Interviewer: Which surface does this nanobody cover on its target, the archaeal 30S ribosomal protein S17e?

The target sequence is MGKAVPKNVKTRAGILLQVKPELFGAEFEKNKQALGTLGIPFSKTVRNLVTGYITREVKKKANKEKRQQAAKKPVVA

The starting design is QVQLVESGGGLVQAGGSLRLSCAASGSTAGLLSMGWYRQAPGKERELVAAIELGGIALYADSVKGRFTISRDNAKNTVYLQMNSLKPEDTAVYYCNFLFEDLDSPEFRLVEYWGKGTPVTVSS

Designer: It covers a largely hydrophobic patch formed by the target's helical I15, V19, L23, T37 and L38 and a loop from G39 to F42, bordered by the charged R12, K20 and E22. Numbering is sequential along each chain, not an antibody scheme. All structures and binding effects here are computed, not measured.

Interviewer: What does the binder variant E52H/N96W/F107K do?

Designer: It is a much poorer predicted binder, with no reliable placement. Originally E52 lies against target T37 and G39, N96 hydrogen-bonds to target K20, and F107 rests on target R12, I15, I40 and F42. Lysine near R12 may be repelled, but any of the mutations could be responsible.

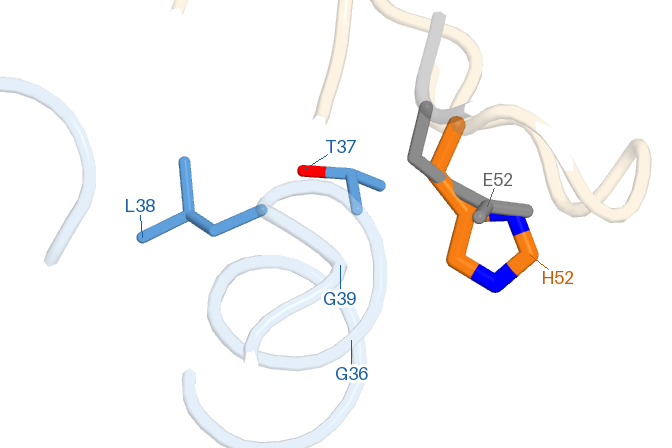
E52H near target T37 and G39, with the old side chain gray, the new one orange and target residues blue. In every panel, a dashed line is a polar contact in that particular model; the description keeps to bonds found in a majority of the models.

Interviewer: And L32N/N96L?

Designer: Predicted binding is greatly reduced, and the pose is uncertain. L32 in CDR1 normally touches target I40. Leucine at 96 cannot reproduce the side-chain hydrogen bond to target K20, a plausible part of the loss.

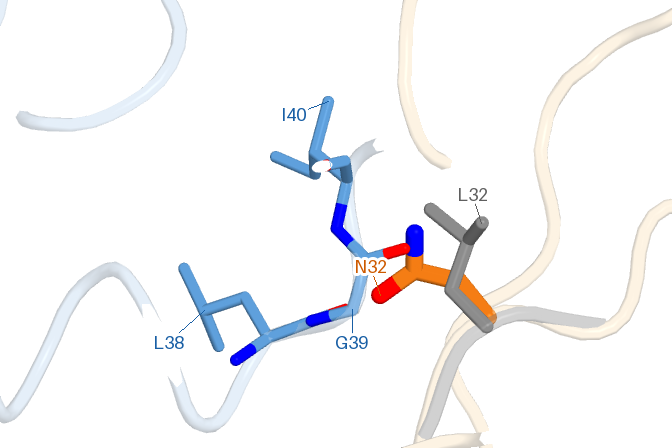
L32N, overlaid on the earlier pose, near target L38, G39 and I40.

Interviewer: What about E52T/L98V?

Designer: It is predicted to bind worse, without a dependable pose. Both side chains become shorter and branch nearer the backbone, which might disturb the fit of 52 against target T37 or of CDR3's 98 against target L38.

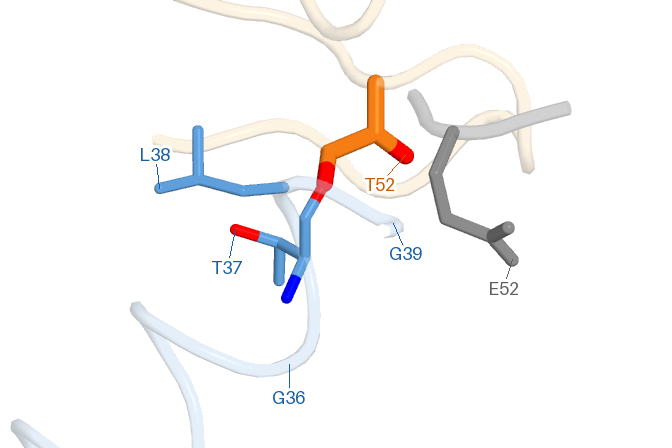
E52T beside target G36 through G39.

Interviewer: How does L32N/F107M fare?

Designer: It is a far poorer predicted binder and cannot be placed confidently. Flexible methionine may fill the ring's site around target I15 and I40 less well, but its effect is inseparable from that of L32N.

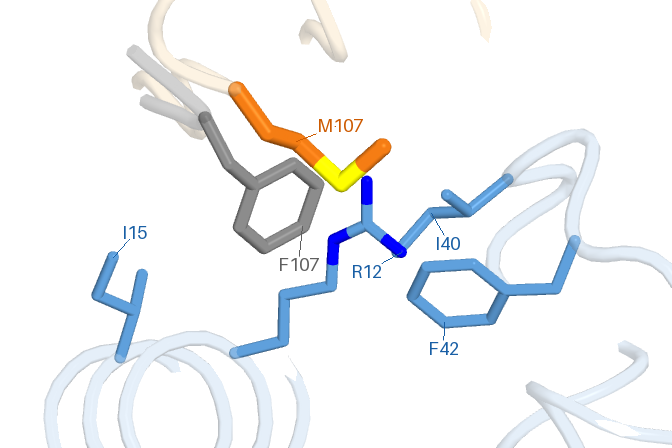
F107M, overlaid on the earlier pose, near target R12, I15, I40 and F42.

Interviewer: And L58M/E100W?

Designer: Predicted binding is reduced. L58 in CDR2 leans on target T37, while E100 in CDR3 only grazes target P41. The variant has no trustworthy pose, so the cause is unclear.

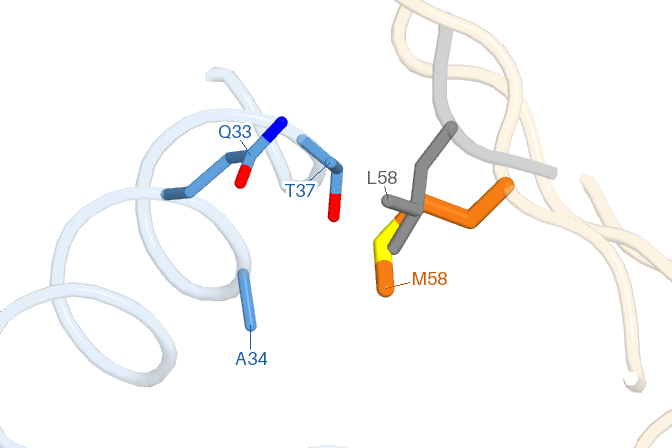
L58M near target Q33, A34 and T37.

Interviewer: What happens with L58Q/L109S/E111F?

Designer: It is predicted to bind much worse, with an unresolved placement. Serine lacks the bulk with which L109 covers target I15, V19 and I40, and phenylalanine cannot keep E111's salt bridge to target K20. Both losses probably matter, and the contact of 58 with target T37 may suffer too.

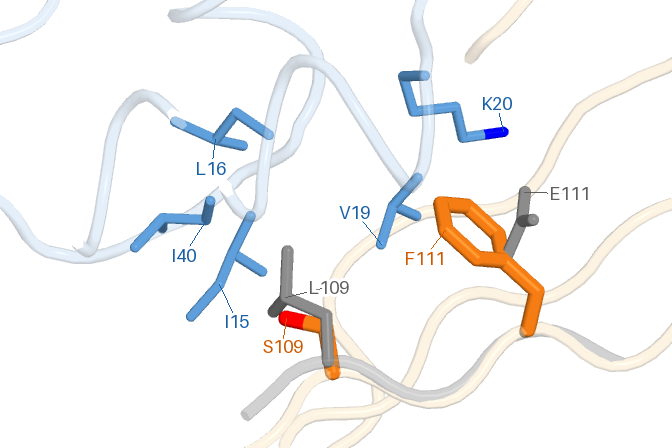
L109S/E111F, overlaid on the earlier pose, near target I15, V19, K20 and I40.

Interviewer: What about S33F alone?

Designer: It is a poorer predicted binder, and no convincing pose emerges. The small S33 in CDR1 sits against target L38, where there may be no room for a ring.

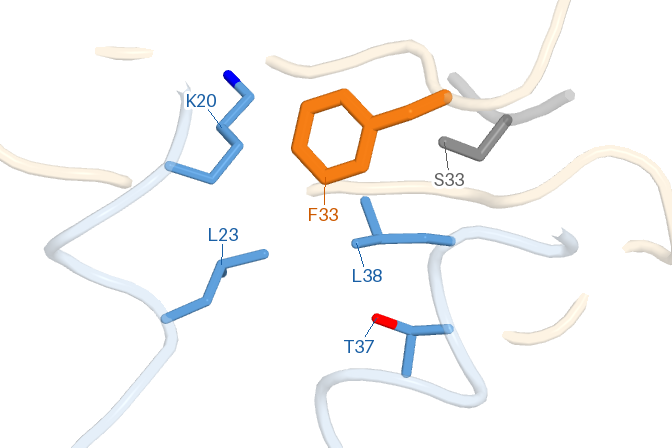
S33F near target K20, L23, T37 and L38.

Interviewer: And A50L?

Designer: Predicted binding is improved. Alanine at this CDR2 position makes no consistent contact, whereas leucine reaches target L23, presumably filling a gap with hydrophobic packing. This becomes the best design so far.

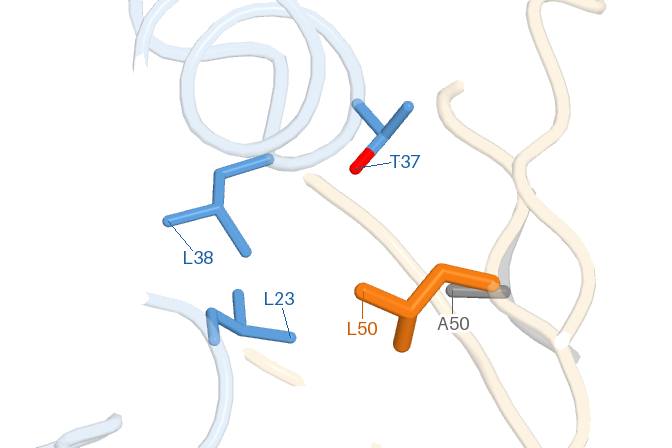
A50L near target L23, T37 and L38.

Interviewer: On that background, what does E52S/E100R do?

Designer: It is a better predicted binder. S52 keeps the contact with target T37 and gives up G39, while R100 loses glutamate's faint touch on target P41. No new contact explains the gain, though a small, neutral residue may fit better at 52. Both mutations join A50L in the best design so far.

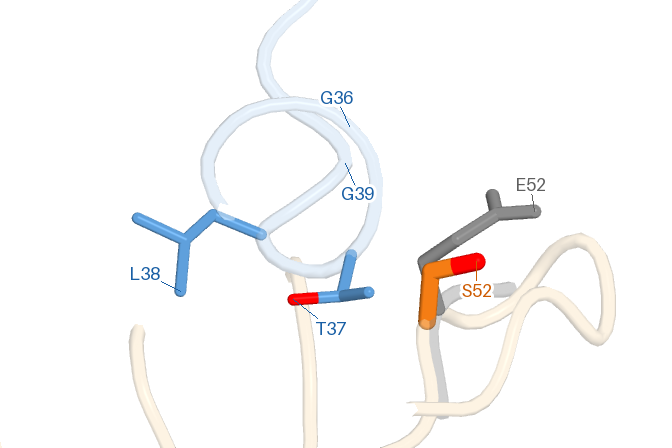
E52S beside target G36 through G39.

Interviewer: What about N96E/F107E?

Designer: It is predicted to bind far worse, in a different pose. E96 pairs with target R12 instead of K20, and E107 leaves its hydrophobic site to hydrogen-bond with target S43. The new polar contacts apparently cannot replace the original fit.

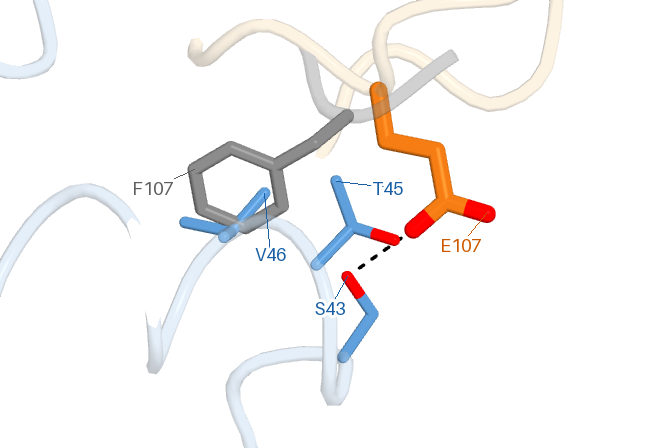
F107E near target S43, T45 and V46, with the old binder overlaid on the new pose.

Interviewer: And L58I?

Designer: Predicted binding is reduced. Both isomers touch target A34 and T37, so the contacts do not explain it. Isoleucine's earlier branch may fit less comfortably.

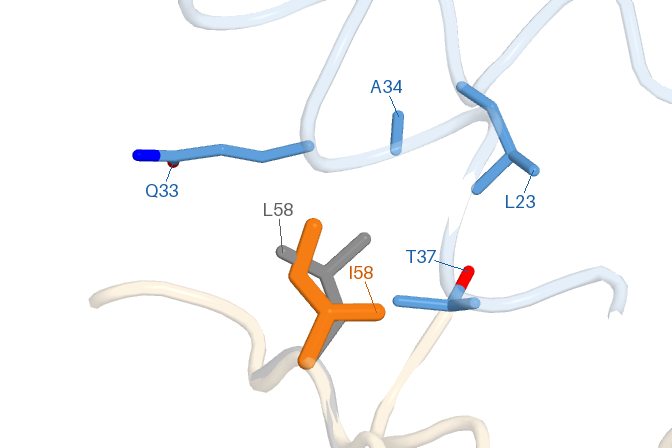
L58I near target L23, Q33, A34 and T37.

Interviewer: How does L32Y/E111I fare?

Designer: It is a poorer predicted binder. Tyrosine adds target P41 to leucine's contacts with G39 and I40, and binder S33 gains a hydrogen bond to the target's L38 backbone. I111 still touches target V19 and K20, but the salt bridge is gone, which may outweigh those additions.

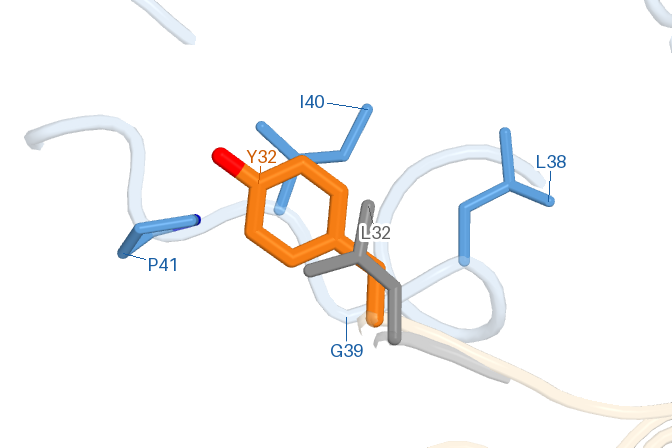
L32Y beside target L38 through P41.

Interviewer: What does A57T do?

Designer: Predicted binding is essentially unchanged. Either residue at this CDR2 position merely brushes target T37, which suggests a peripheral role. Binder L50 now touches that threonine too, but the mutation is not kept.

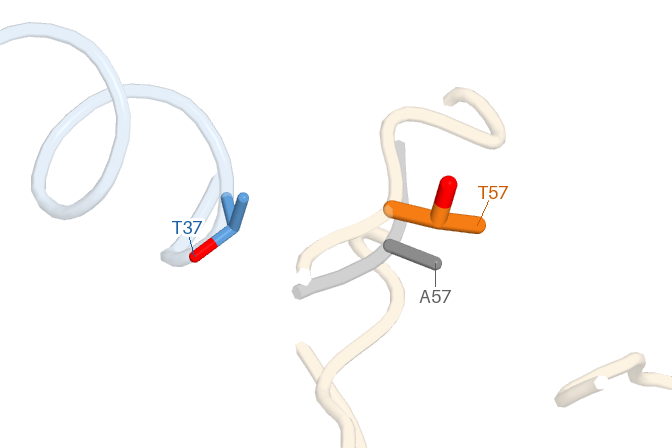
A57T near target T37.

Interviewer: And S52D/A57R?

Designer: Predicted binding is sharply reduced. Residue 52 shifts from target T37 to G39, while 57 stays marginal and binder L50 picks up T37. A carboxylate may sit badly beside the target's backbone carbonyls, although the arginine could also contribute.

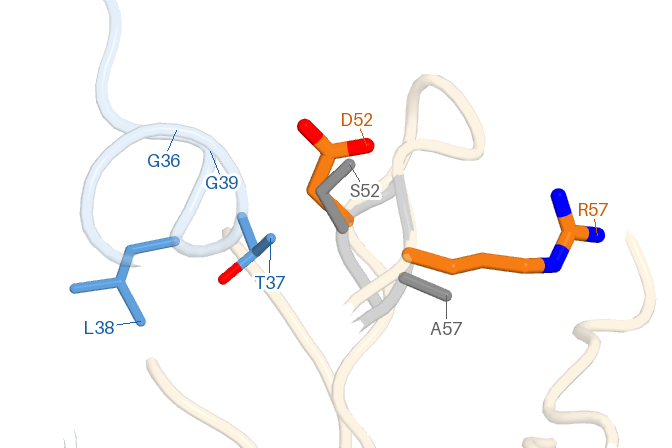
S52D/A57R beside target G36 through G39.

Interviewer: What about L58W?

Designer: It is predicted to bind about as well. Tryptophan keeps target A34 and T37 and adds L23. In the binder's framework, L47 gains contact with target E22, but Y37 loses its hydrogen bond and packing there. These changes may cancel, and L58 stays.

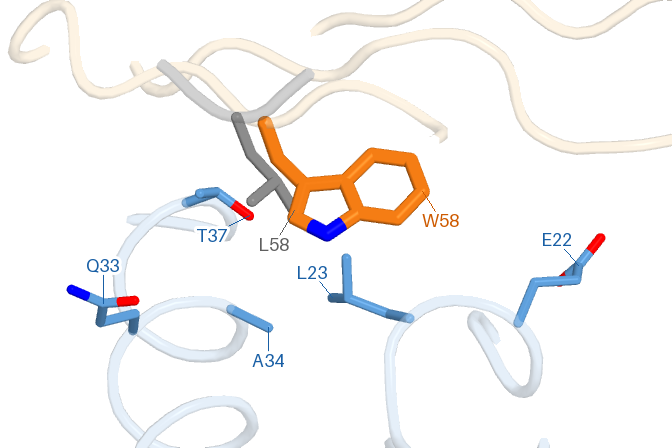
L58W near target E22, L23, A34 and T37.

Interviewer: And L32V/L50W/S52L?

Designer: This is a much poorer predicted binder, with no credible pose. Larger side chains could crowd the places where L50 meets target L23 and S52 meets target T37. Valine may also alter the fit of 32 against target G39 and I40.

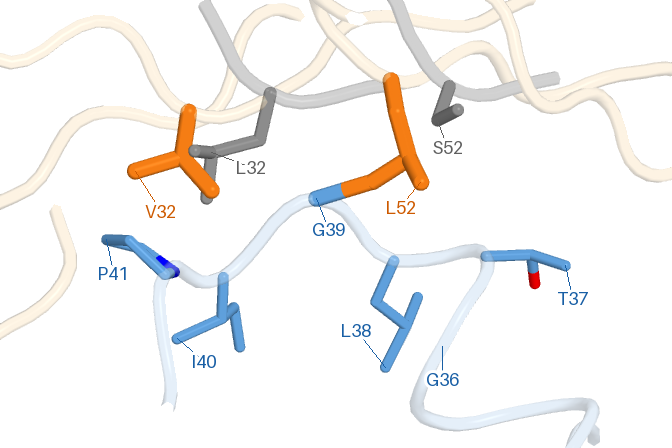
L32V/S52L beside target G36 through P41.

Interviewer: What happens with L32S/I56D/F107L?

Designer: It is predicted to bind better. S32 gives up target I40, keeps G39 and hydrogen-bonds to the L38 backbone. L107 retains target R12, I15 and I40 but loses F42, and CDR2's 56 still only skims target G36 and T37. Binder S33 and S52 gain hydrogen bonds to the target's T37 backbone, and R100 settles against target P41. Smaller side chains may permit a closer approach, but no single mutation can be credited. All three enter the best design so far.

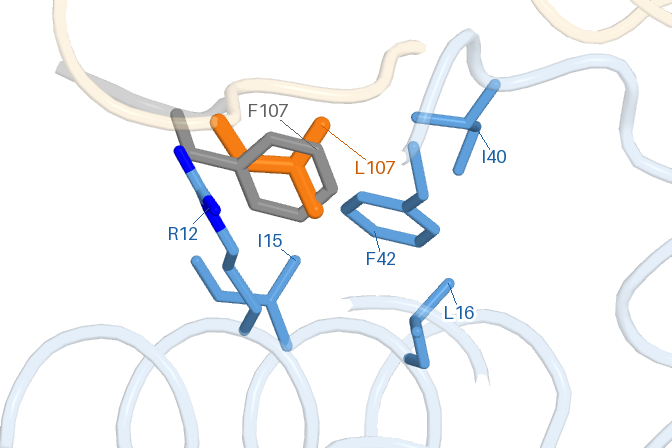
F107L near target R12, I15, I40 and F42.

Interviewer: What about L109A/E111L?

Designer: Predicted binding is greatly reduced, and the placement becomes doubtful. Alanine is probably too short to span target I15, V19 and I40, and leucine has no charge to pair with target K20.

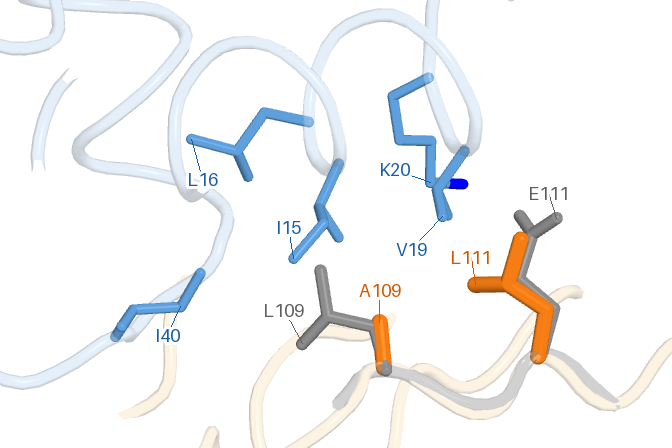
L109A/E111L, overlaid on the earlier pose, near target I15, V19, K20 and I40.

Interviewer: And R100G?

Designer: It is predicted to bind worse. Glycine loses arginine's contact with target P41. Binder L102 takes over there, but L107 loses target I15, suggesting that CDR3 shifts or loosens. R100 stays.

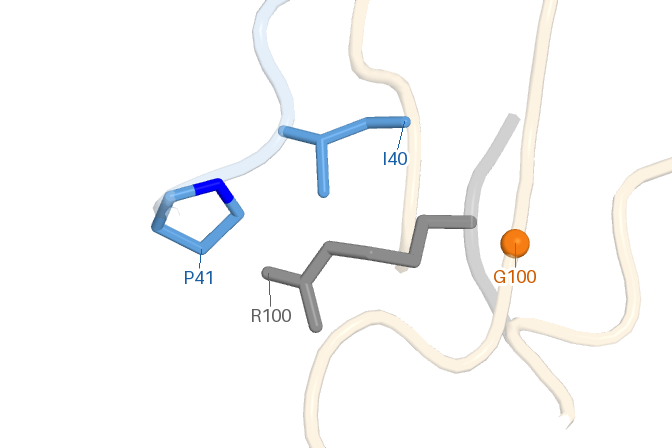
R100G near target I40 and P41.

Interviewer: Which design is best overall?

Designer: The one carrying L32S/A50L/E52S/I56D/E100R/F107L. It is a far better predicted binder than the start, with a confidently modelled interface.

Its sequence is QVQLVESGGGLVQAGGSLRLSCAASGSTAGLSSMGWYRQAPGKERELVALISLGGDALYADSVKGRFTISRDNAKNTVYLQMNSLKPEDTAVYYCNFLFRDLDSPELRLVEYWGKGTPVTVSS

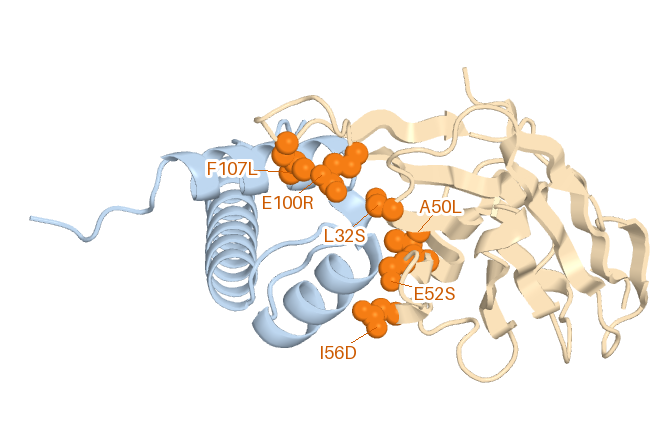
The final complex, with the target pale blue, the binder pale orange and side chains that differ from the start as orange spheres.

Interviewer: What does this target want from a binder?

Designer: The predictions favor hydrophobic side chains of moderate size on its nonpolar patch: binder L107 and L109 over target I15, V19 and I40, L98 on target L38, L50 on target L23, and L58 on target A34 and T37. They favor small polar residues, here serines at binder 32, 33 and 52, close enough to hydrogen-bond with the target backbone at T37 and L38. Target K20 is best served by keeping binder Y37, N96 and the acidic E111, with Y37 also bonding to target E22. Binder R100 usefully covers target P41.

They disfavor a ring at binder 33, isoleucine at 58 and glycine at 100. Bulk or negative charge at 52, charge at 107, shrinking 109 and removing K20's partners also look unfavorable, though that evidence comes from combined mutations. Extra contacts alone do not ensure better predicted binding, especially when they cost an existing hydrogen bond or salt bridge.